# Editing a minibinder against a Pseudomonas DUF4352 protein

The target is a DUF4352 domain-containing protein from Pseudomonas, possibly just one domain of it. Its binding site combines a helical stretch near the start of the chain with several strands and their neighbouring loops.

Target sequence: MNKSINTKEQLDALLQEVGQGSNGDFYASIGGRSFVSATKENAIFYIARNDFMIIGVDDNKKSHVAFCVPKSLVGDGPHDVAWYKGDLTWTAEDNGNYQLIKSGRATLTFLKKEHERIGATGKIYFVLPDGREIEGDFNIKLV

Starting 64-residue minibinder: MKKTMRELALEFLRSEGFPEEAADYLDYDEETGRAKIKPEGLSLRQYVIAILIRQYVAANYAAQ

Predicted starting complex, target first:
């Protein structure tokens, strides 16, 4: 049988343990218009199995940008990571309009503590299937 | 044989140790192969989990 979660409070408590929380900034534009302005906990660095996920969630939760970089990168950086097909993918959502990103790059430098990668700072440049460009920058770390 | 999008979502949630109820943060359209996040009422963390689920489903559904 699966775990049982009987209240929103129990679910929220379990989700609090996800990634220990993050703090930072992630700003992005789409087609020259600001669509993600993520500060504090809305700027997310998540440690997945084979990848680090970097996510900016706009306050309205109708817009976000999410991408991954491989854990196999050697050293702090700066790294130039082109889009790749991994266990997770790169996406953007602009006021409810969700698209997979299959073209673009990120440049980033990891923030480390005691040989562990606890965050990253860098820039993004993505091209959506509809031709619009996403540009942005981020500076995020686990807290 | 082939996993539905919801089955992939559950697989991801189990592997990450997230509550399986988070699969309900999305609507799954098996005909189009698309999943849509239902953001109303979700906290930030619930919304992030929904993003991660959709990332996994999008990466793995078509590969079957």
């Amino acid at each position: 049988m699966n775990k049982s979660i009987n209240t929103k409070e129990q679910l929220d408590a379990l989700l609090q343990e996800v990634g220990q929380g993050s703090n930072g900034d992630f700003y992005a534009s789409i087609g020259g218009r600001s669509f993600v302005s993520a500060t504090k906990e809305n700027a997310i660095f998540y440690i997945a199995r084979n990848d680090f996920m970097i996510i900016g969630v706009d306050d309205n939760k109708k817009s976000h940008v999410a991408f991954c970089v491989p854990k196999s990168l050697v050293g702090d950086g700066p790294h130039d990571v082109a889009w790749y097909k991994g266990d997770l993918t790169w996406t953007a959502e602009d006021n409810g309009n969700y698209q997979l990103i299959k073209s673009g790059r990120a440049t980033l430098t990891f923030l480390k503590k005691e040989h562990e990668r606890i965050g990253a700072t860098g820039k993004i440049y993505f091209v959506l299937p509809d031709g619009r460009e996403i540009e942005g920058d981020f500076n995020i770390k686990l807290v | 044989m082939k996993k539905t999008m919801r089955e992939l979502a559950l697989e991801f949630l189990r592997s990450e140790g997230f509550p399986e109820e988070a699969a309900d943060y999305l609507d799954y359209d098996e005909e189009t192969g698309r999943a849509k996040i239902k953001p109303e009422g979700l906290s930030l963390r619930q919304y992030v989990i929904a993003i991660l689920i959709r990332q996994y489903v999008a990466a793995n559904y078509a590969a079957q």

The structures here are computed, not measured, so read every effect on binding as a prediction. Each variant is built from, and compared with, the best design so far, called the incumbent. Edits always refer to the binder.

## 1. What does R34A/L42A/A59S do across a strand, a loop and helix 3?

Result: The variant is predicted to destabilize the complex. Binder Arg34 loses its hydrogen bond to the backbone of target Tyr98, and position 42 its backbone bond to target Lys61. Ser59 keeps alanine's packing on target Leu88 and adds hydrogen bonding to the backbone of Gly86 and Asp87, apparently too little compensation. The starting design remains the incumbent.

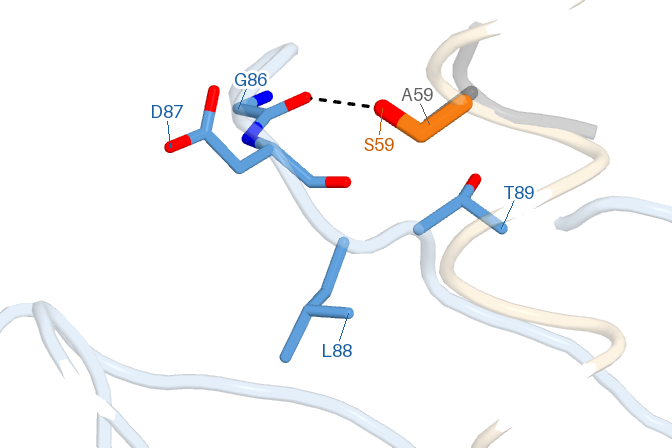
A59S beside target Gly86, Asp87, Leu88 and Thr89, with the old side chain gray, the new one orange and target residues blue. In every panel, a dashed line is a polar contact in that particular model; only those that persist from model to model count as bonds in the text.

## 2. How does L44I fare in helix 3?

Result: The modelled interface deteriorates sharply. Binder Leu44 packs on target Glu41, Asn42 and Val57, whereas isoleucine meets Asn42 and Lys61. Farther along the helix, binder Tyr56 and Ala59 lose target Leu88. Isoleucine branches closer to the backbone, which may change how the whole helix sits. Leucine stays.

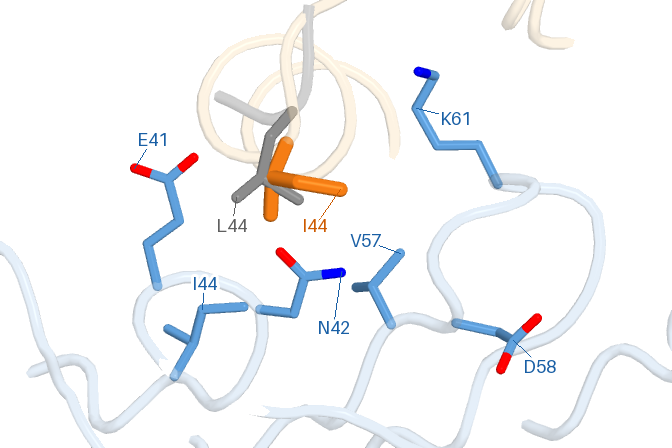
L44I among target Glu41, Asn42, Val57 and Lys61.

## 3. What follows from V48I/R54M/A59N, all in helix 3?

Result: This variant is much less likely to bind, by the model. Binder Ile48 adds packing on target Leu15, and Asn59 trades Leu88 packing for a bond to the Asp87 backbone. Uncharged Met54 keeps target Tyr98 but gives up the Glu93 salt bridge. The pose shifts, and binder Glu16 and Phe18 lose target Tyr46. No single edit can be blamed, and none is kept.

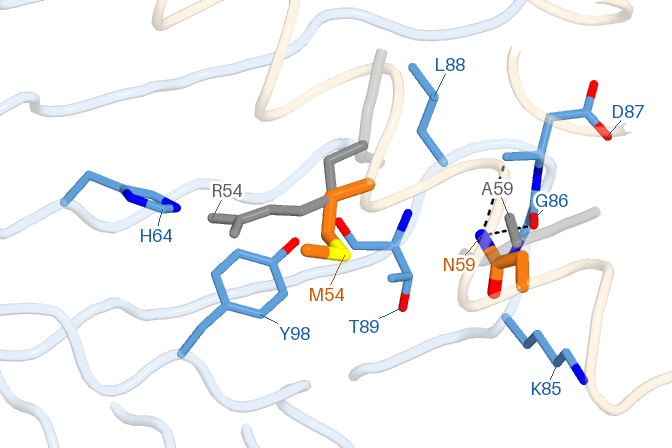
A59N and R54M near target Asp87, Leu88 and Tyr98.

## 4. What about E21D/I51L/L52E, in helices 2 and 3?

Result: The edits are predicted to destabilize the complex severely, leaving no reliable pose to inspect. In the incumbent, Glu21 only grazes the target, Ile51 rests on target His64, and Leu52 on Tyr46 and Met53. Putting a charge against that last, largely nonpolar pair is a plausible cost, though untested alone. The incumbent stands.

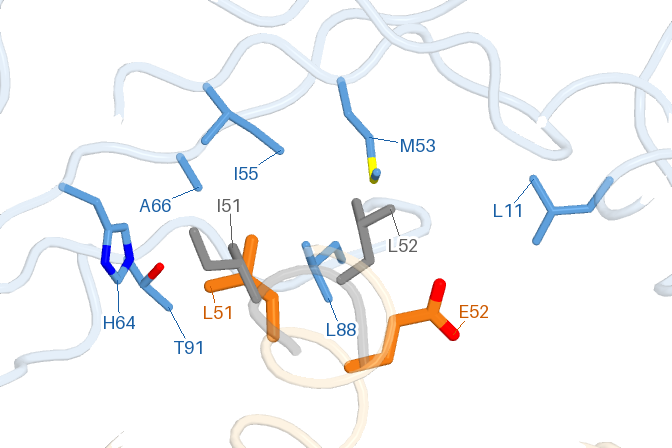
I51L and L52E with target Met53, Ile55, His64 and Leu88.

## 5. How do the smaller residues of I51T/A59G perform?

Result: Binding becomes far less likely, by the model, and the binder's placement is uncertain. Threonine offers less nonpolar surface than Ile51 presented to target His64. Glycine removes the methyl group that met target Leu88 and tends to loosen helices. Either could matter, and both are dropped.

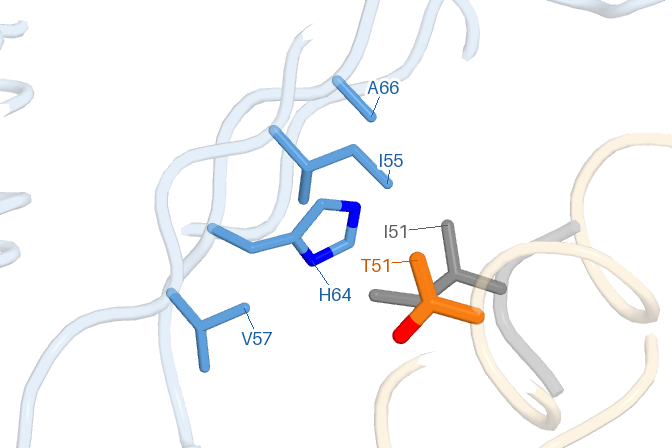
I51T near target Ile55, Val57, His64 and Ala66.

## 6. What happens with R34F/Y47H/I51V?

Result: The modelled interface deteriorates badly, with no trustworthy pose. In the incumbent, Tyr47 packs on target Val57 and Lys61 and hydrogen-bonds to His64 and the Lys61 backbone, a span histidine may be too short to cover. Phe34 lacks the donors arginine offered the target Tyr98 backbone, and Val51 has less reach toward His64. The variant is set aside.

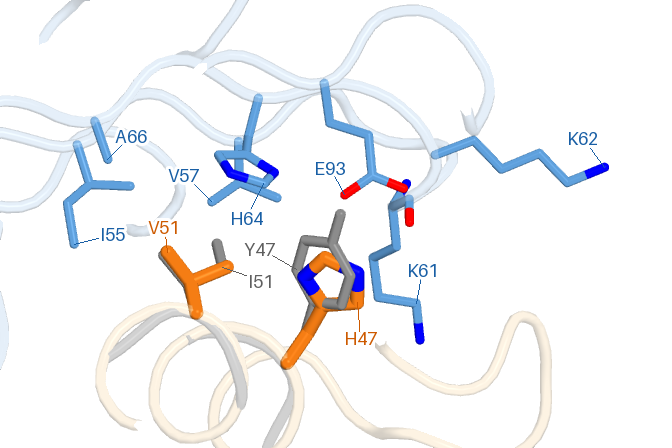
Y47H and I51V, laid onto the earlier design's pose, near target Val57, Lys61 and His64.

## 7. What does P39L/L44F/R45Q do around the start of helix 3?

Result: The variant is less likely to bind, by the model. Binder position 39 still only brushes target Lys61, while Phe44 keeps leucine's partners and adds target Ile44. Gln45 packs on target Leu15 and Gly19 but lacks arginine's hydrogen bond to Gln16, and binder Ile51 loses His64. Those losses may outweigh the ring's extra packing. Nothing carries forward.

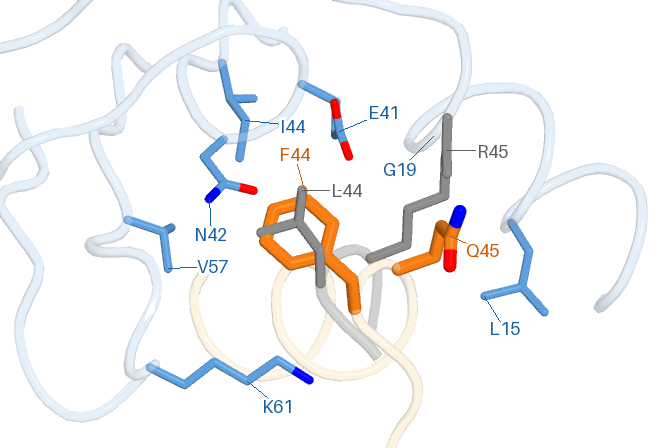
L44F and R45Q with target Leu15, Gly19, Asn42, Ile44 and Val57.

## 8. What is the effect of A58E, late in helix 3?

Result: This single edit is predicted to destabilize the complex greatly. Binder Ala58 lies at the fringe of target Thr89, Tyr98 and Leu100, and glutamate merely skims Tyr98. Binder Ala59 loses target Leu88, and Gln46 loses Leu15. A larger, charged group may fit poorly here, but the contacts hardly explain so large a drop. Alanine stays.

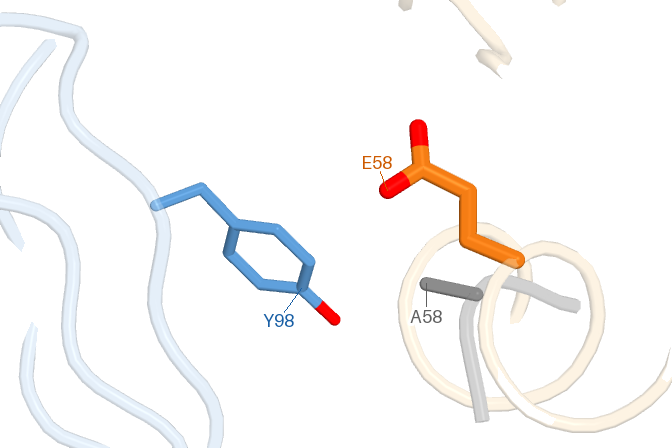
A58E beside target Tyr98, with the old binder laid onto the new pose.

## 9. How does the pair L44I/R54K fare?

Result: The modelled interface deteriorates steeply, and no dependable pose emerges. Lysine keeps the charge that binder Arg54 offered target Glu93, but lacks its flat end group for packing on Tyr98. Since L44I was very costly alone, this says little about lysine. The incumbent is unchanged.

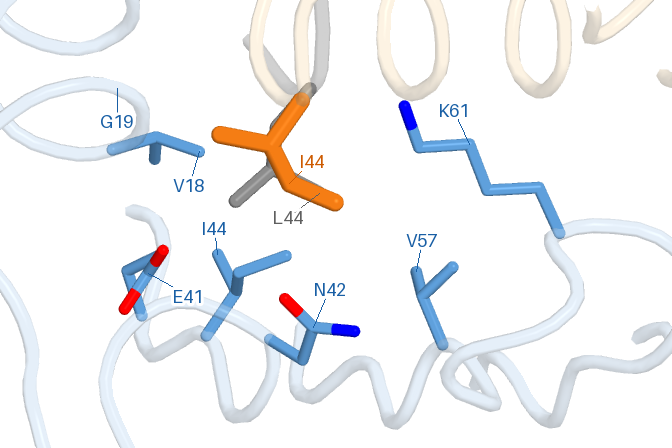
L44I near target Glu41, Asn42, Ile44 and Val57.

## 10. What does P39A do in the loop before helix 3?

Result: The edit is predicted to stabilize the complex. Alanine, like proline, makes only glancing contact with target Lys61. Elsewhere, binder Gln55 gains a backbone-to-backbone hydrogen bond with target Thr89, while Gln46 loses Leu15. Removing proline's rigid ring may let the helix settle differently, as local contacts offer no explanation. This variant becomes the incumbent.

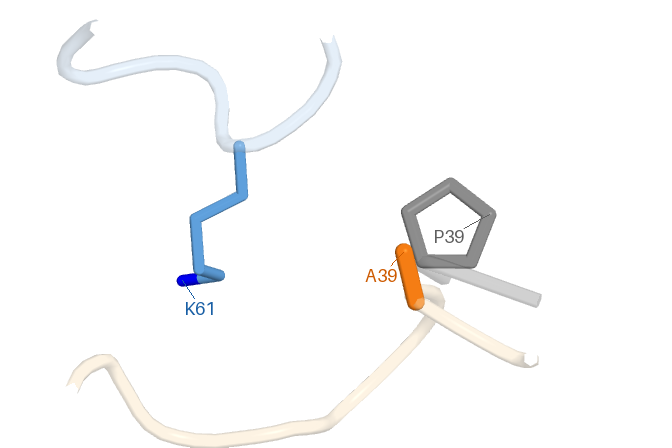
P39A next to target Lys61.

## 11. What comes of L52K/A59N in helix 3?

Result: By the model, binding is much less likely, and the pose cannot be trusted. Lysine puts a charge where binder Leu52 packed on target Tyr46 and Met53, and asparagine enlarges the small residue facing Leu88. Both charges have now fared poorly at 52, suggesting a nonpolar preference, though always alongside other edits. Neither edit is kept.

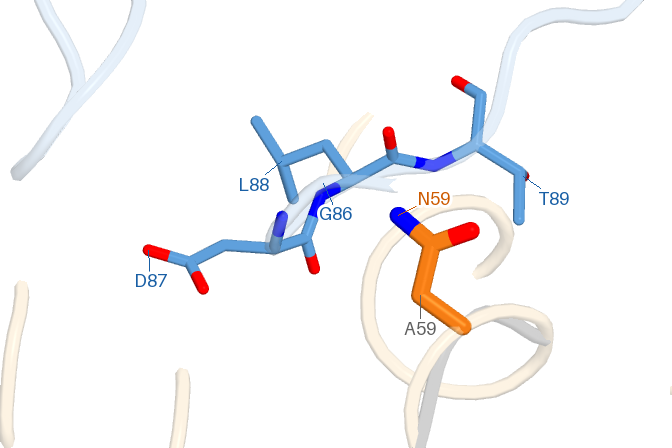
A59N, laid onto the earlier design's pose, near target Gly86, Asp87, Leu88 and Thr89.

## 12. What about E21V/R34Y/L52V?

Result: The trio is predicted to destabilize the complex markedly. Binder Val21 keeps target Leu11 but loses Ile5, and Tyr34 packs on Tyr98 without arginine's hydrogen bond. Val52 reaches target Tyr46 but not Met53, so length may matter there as well as nonpolar character. Binder Glu16 also loses its bond to Tyr46. The incumbent holds.

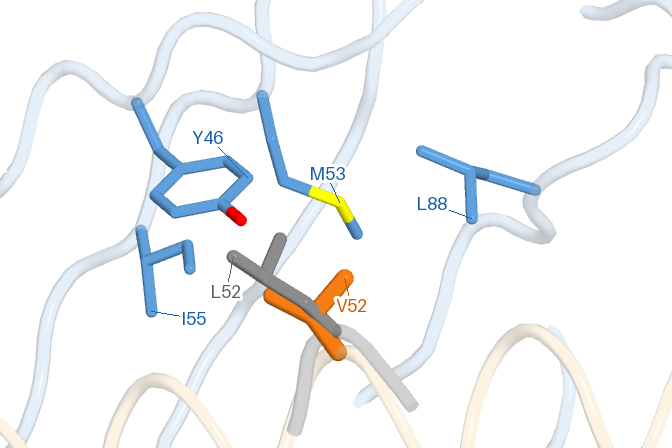
L52V with target Tyr46, Met53, Ile55 and Leu88.

## 13. What does I51L/R54Q/Q55S do midway along helix 3?

Result: The modelled interface improves. Binder Leu51 still packs on target His64, and Gln54 keeps Tyr98 without the Glu93 salt bridge. Ser55 bonds to the target Thr89 backbone but gives up glutamine's packing and its bond to Thr91. Binder Tyr47 now hydrogen-bonds to Glu93, while Arg34 leaves Tyr98.

With so much contact lost, the gain is hard to explain or assign to one edit. All three enter the incumbent.

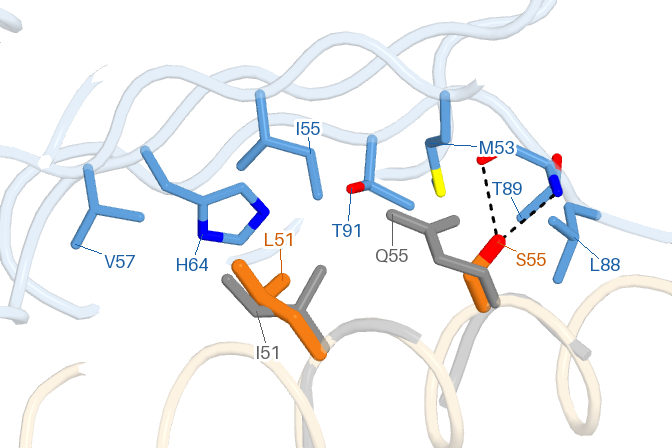
Q55S and I51L with target Met53, His64, Thr89 and Thr91.

## 14. How does the aromatic edit L51Y fare?

Result: The variant is far less likely to bind, by the model, which cannot place it with confidence. Both leucine and isoleucine at binder position 51 pack on target His64. Tyrosine's rigid ring and hydroxyl probably need more room than this spot allows. Leucine stays.

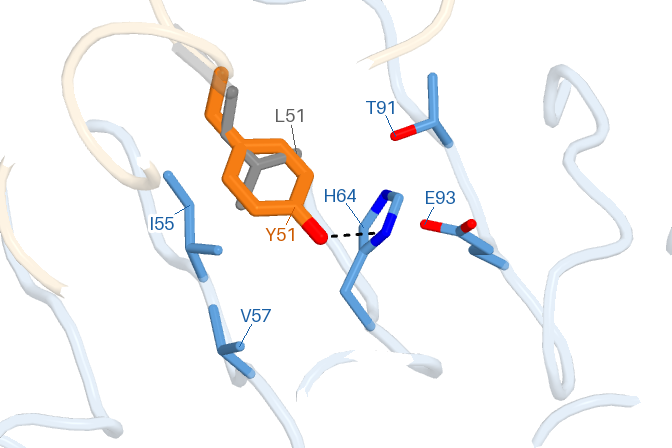
L51Y among target Ile55, Val57, His64, Thr91 and Glu93.

## 15. What happens with S15D/L51Y, in helices 1 and 3?

Result: Again the edits are predicted to destabilize the complex severely, and the pose is unresolved. Binder Ser15 lies just within reach of target Arg49, which aspartate could in principle attract. Tyrosine facing target His64 was already very costly, however, so aspartate's own effect is unknown. Both are discarded.

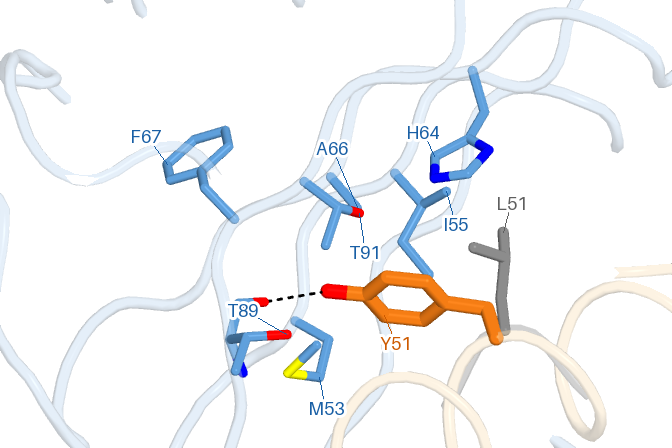
L51Y near target Met53, Ile55, His64 and Ala66.

## 16. What does Q54R/S55N do in helix 3?

Result: Binding is more likely, by the model. Binder Arg54 restores the salt bridge to target Glu93, displacing Tyr47 as its partner, and still packs on Tyr98. Asn55 keeps the Thr89 backbone bond and adds packing on target Leu88 and Thr89. Binder Glu16 also gains contact with target Ala48 and the Arg49 backbone, and Leu42 bonds to Lys61. Charge pairing and fuller packing may both contribute. This is the new incumbent.

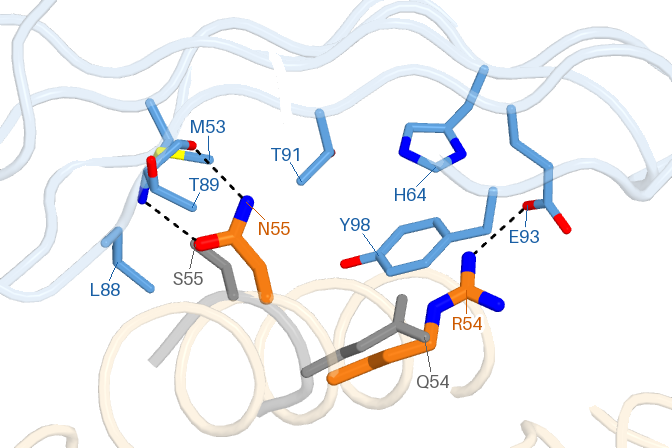
S55N and Q54R with target Leu88, Thr89, Glu93 and Tyr98.

## 17. What does E21D do by itself in helix 2?

Result: The modelled interface is about as good as before. Binder Glu21 packs on target Ile5 and Leu11, while the shorter aspartate makes no lasting contact. That packing seems dispensable, which also makes E21D an unlikely culprit in variant 4. Glutamate is retained.

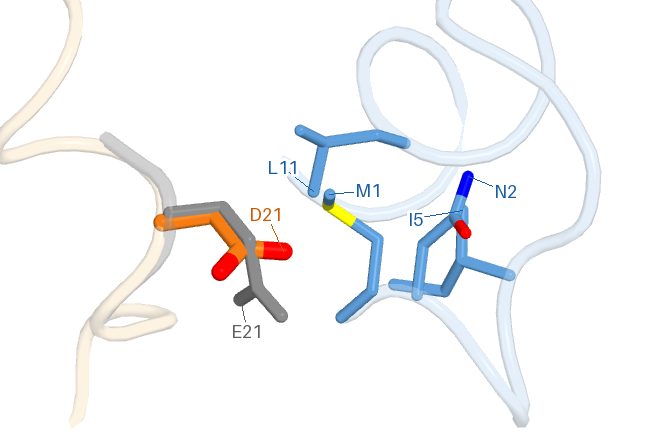
E21D near target Ile5 and Leu11.

## 18. And Y25T, also in helix 2?

Result: The complex is predicted to be about equally stable. Binder Tyr25 covers target Leu11 and Leu15, whereas threonine scarcely reaches Leu11. Binder Gln46 picks up Leu11 and Phe12 picks up Leu88, perhaps compensating, although Arg45 loses its packing on Gln16. Tyrosine stays.

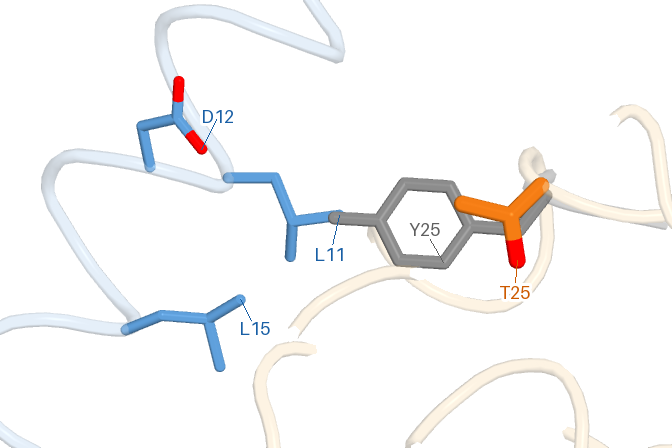
Y25T beside target Leu11, Asp12 and Leu15.

## What this target wants

The best design is variant 16, carrying P39A/I51L/Q55N, with Arg54 back as it began. It is predicted to stabilize the complex greatly relative to the start, and its modelled interface is a confident one.

Final sequence: MKKTMRELALEFLRSEGFPEEAADYLDYDEETGRAKIKAEGLSLRQYVIALLIRNYVAANYAAQ

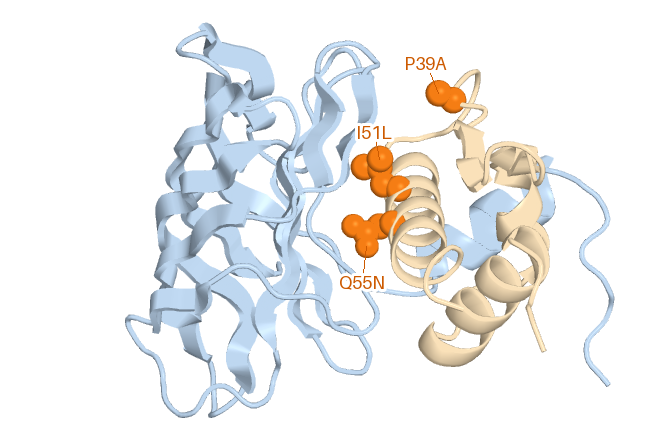
The whole final complex, with the target pale blue, the binder pale orange and side chains that differ from the start as orange spheres.

The predictions favor a binder whose helix 3 presents well-fitted nonpolar side chains: Leu44 against target Glu41 and Asn42, Leu51 against His64, and Leu52 against Tyr46 and Met53. Single edits support the first two, while the case for Leu52 rests on combinations. Binder Tyr47 covers target Val57 and Lys61, and Phe18 and Pro19, never edited, lie on target Tyr46 and the leucine-rich helix respectively.

Polar groups complete the favored surface, with binder Arg45 bonding to the target backbone at Leu15, Val18 and Gly19, Arg54 pairing with Glu93, and Asn55 bonding to the Thr89 backbone. Alanine is preferred to proline at binder position 39 and suits 58 and 59. Positions 21 and 25 each tolerate a smaller residue.

The clearest things to avoid, by the model, are isoleucine at 44, tyrosine at 51 and glutamate at 58. Charged or shorter residues at 52, and replacements for Ala59, also look risky, though they were only tried alongside other edits.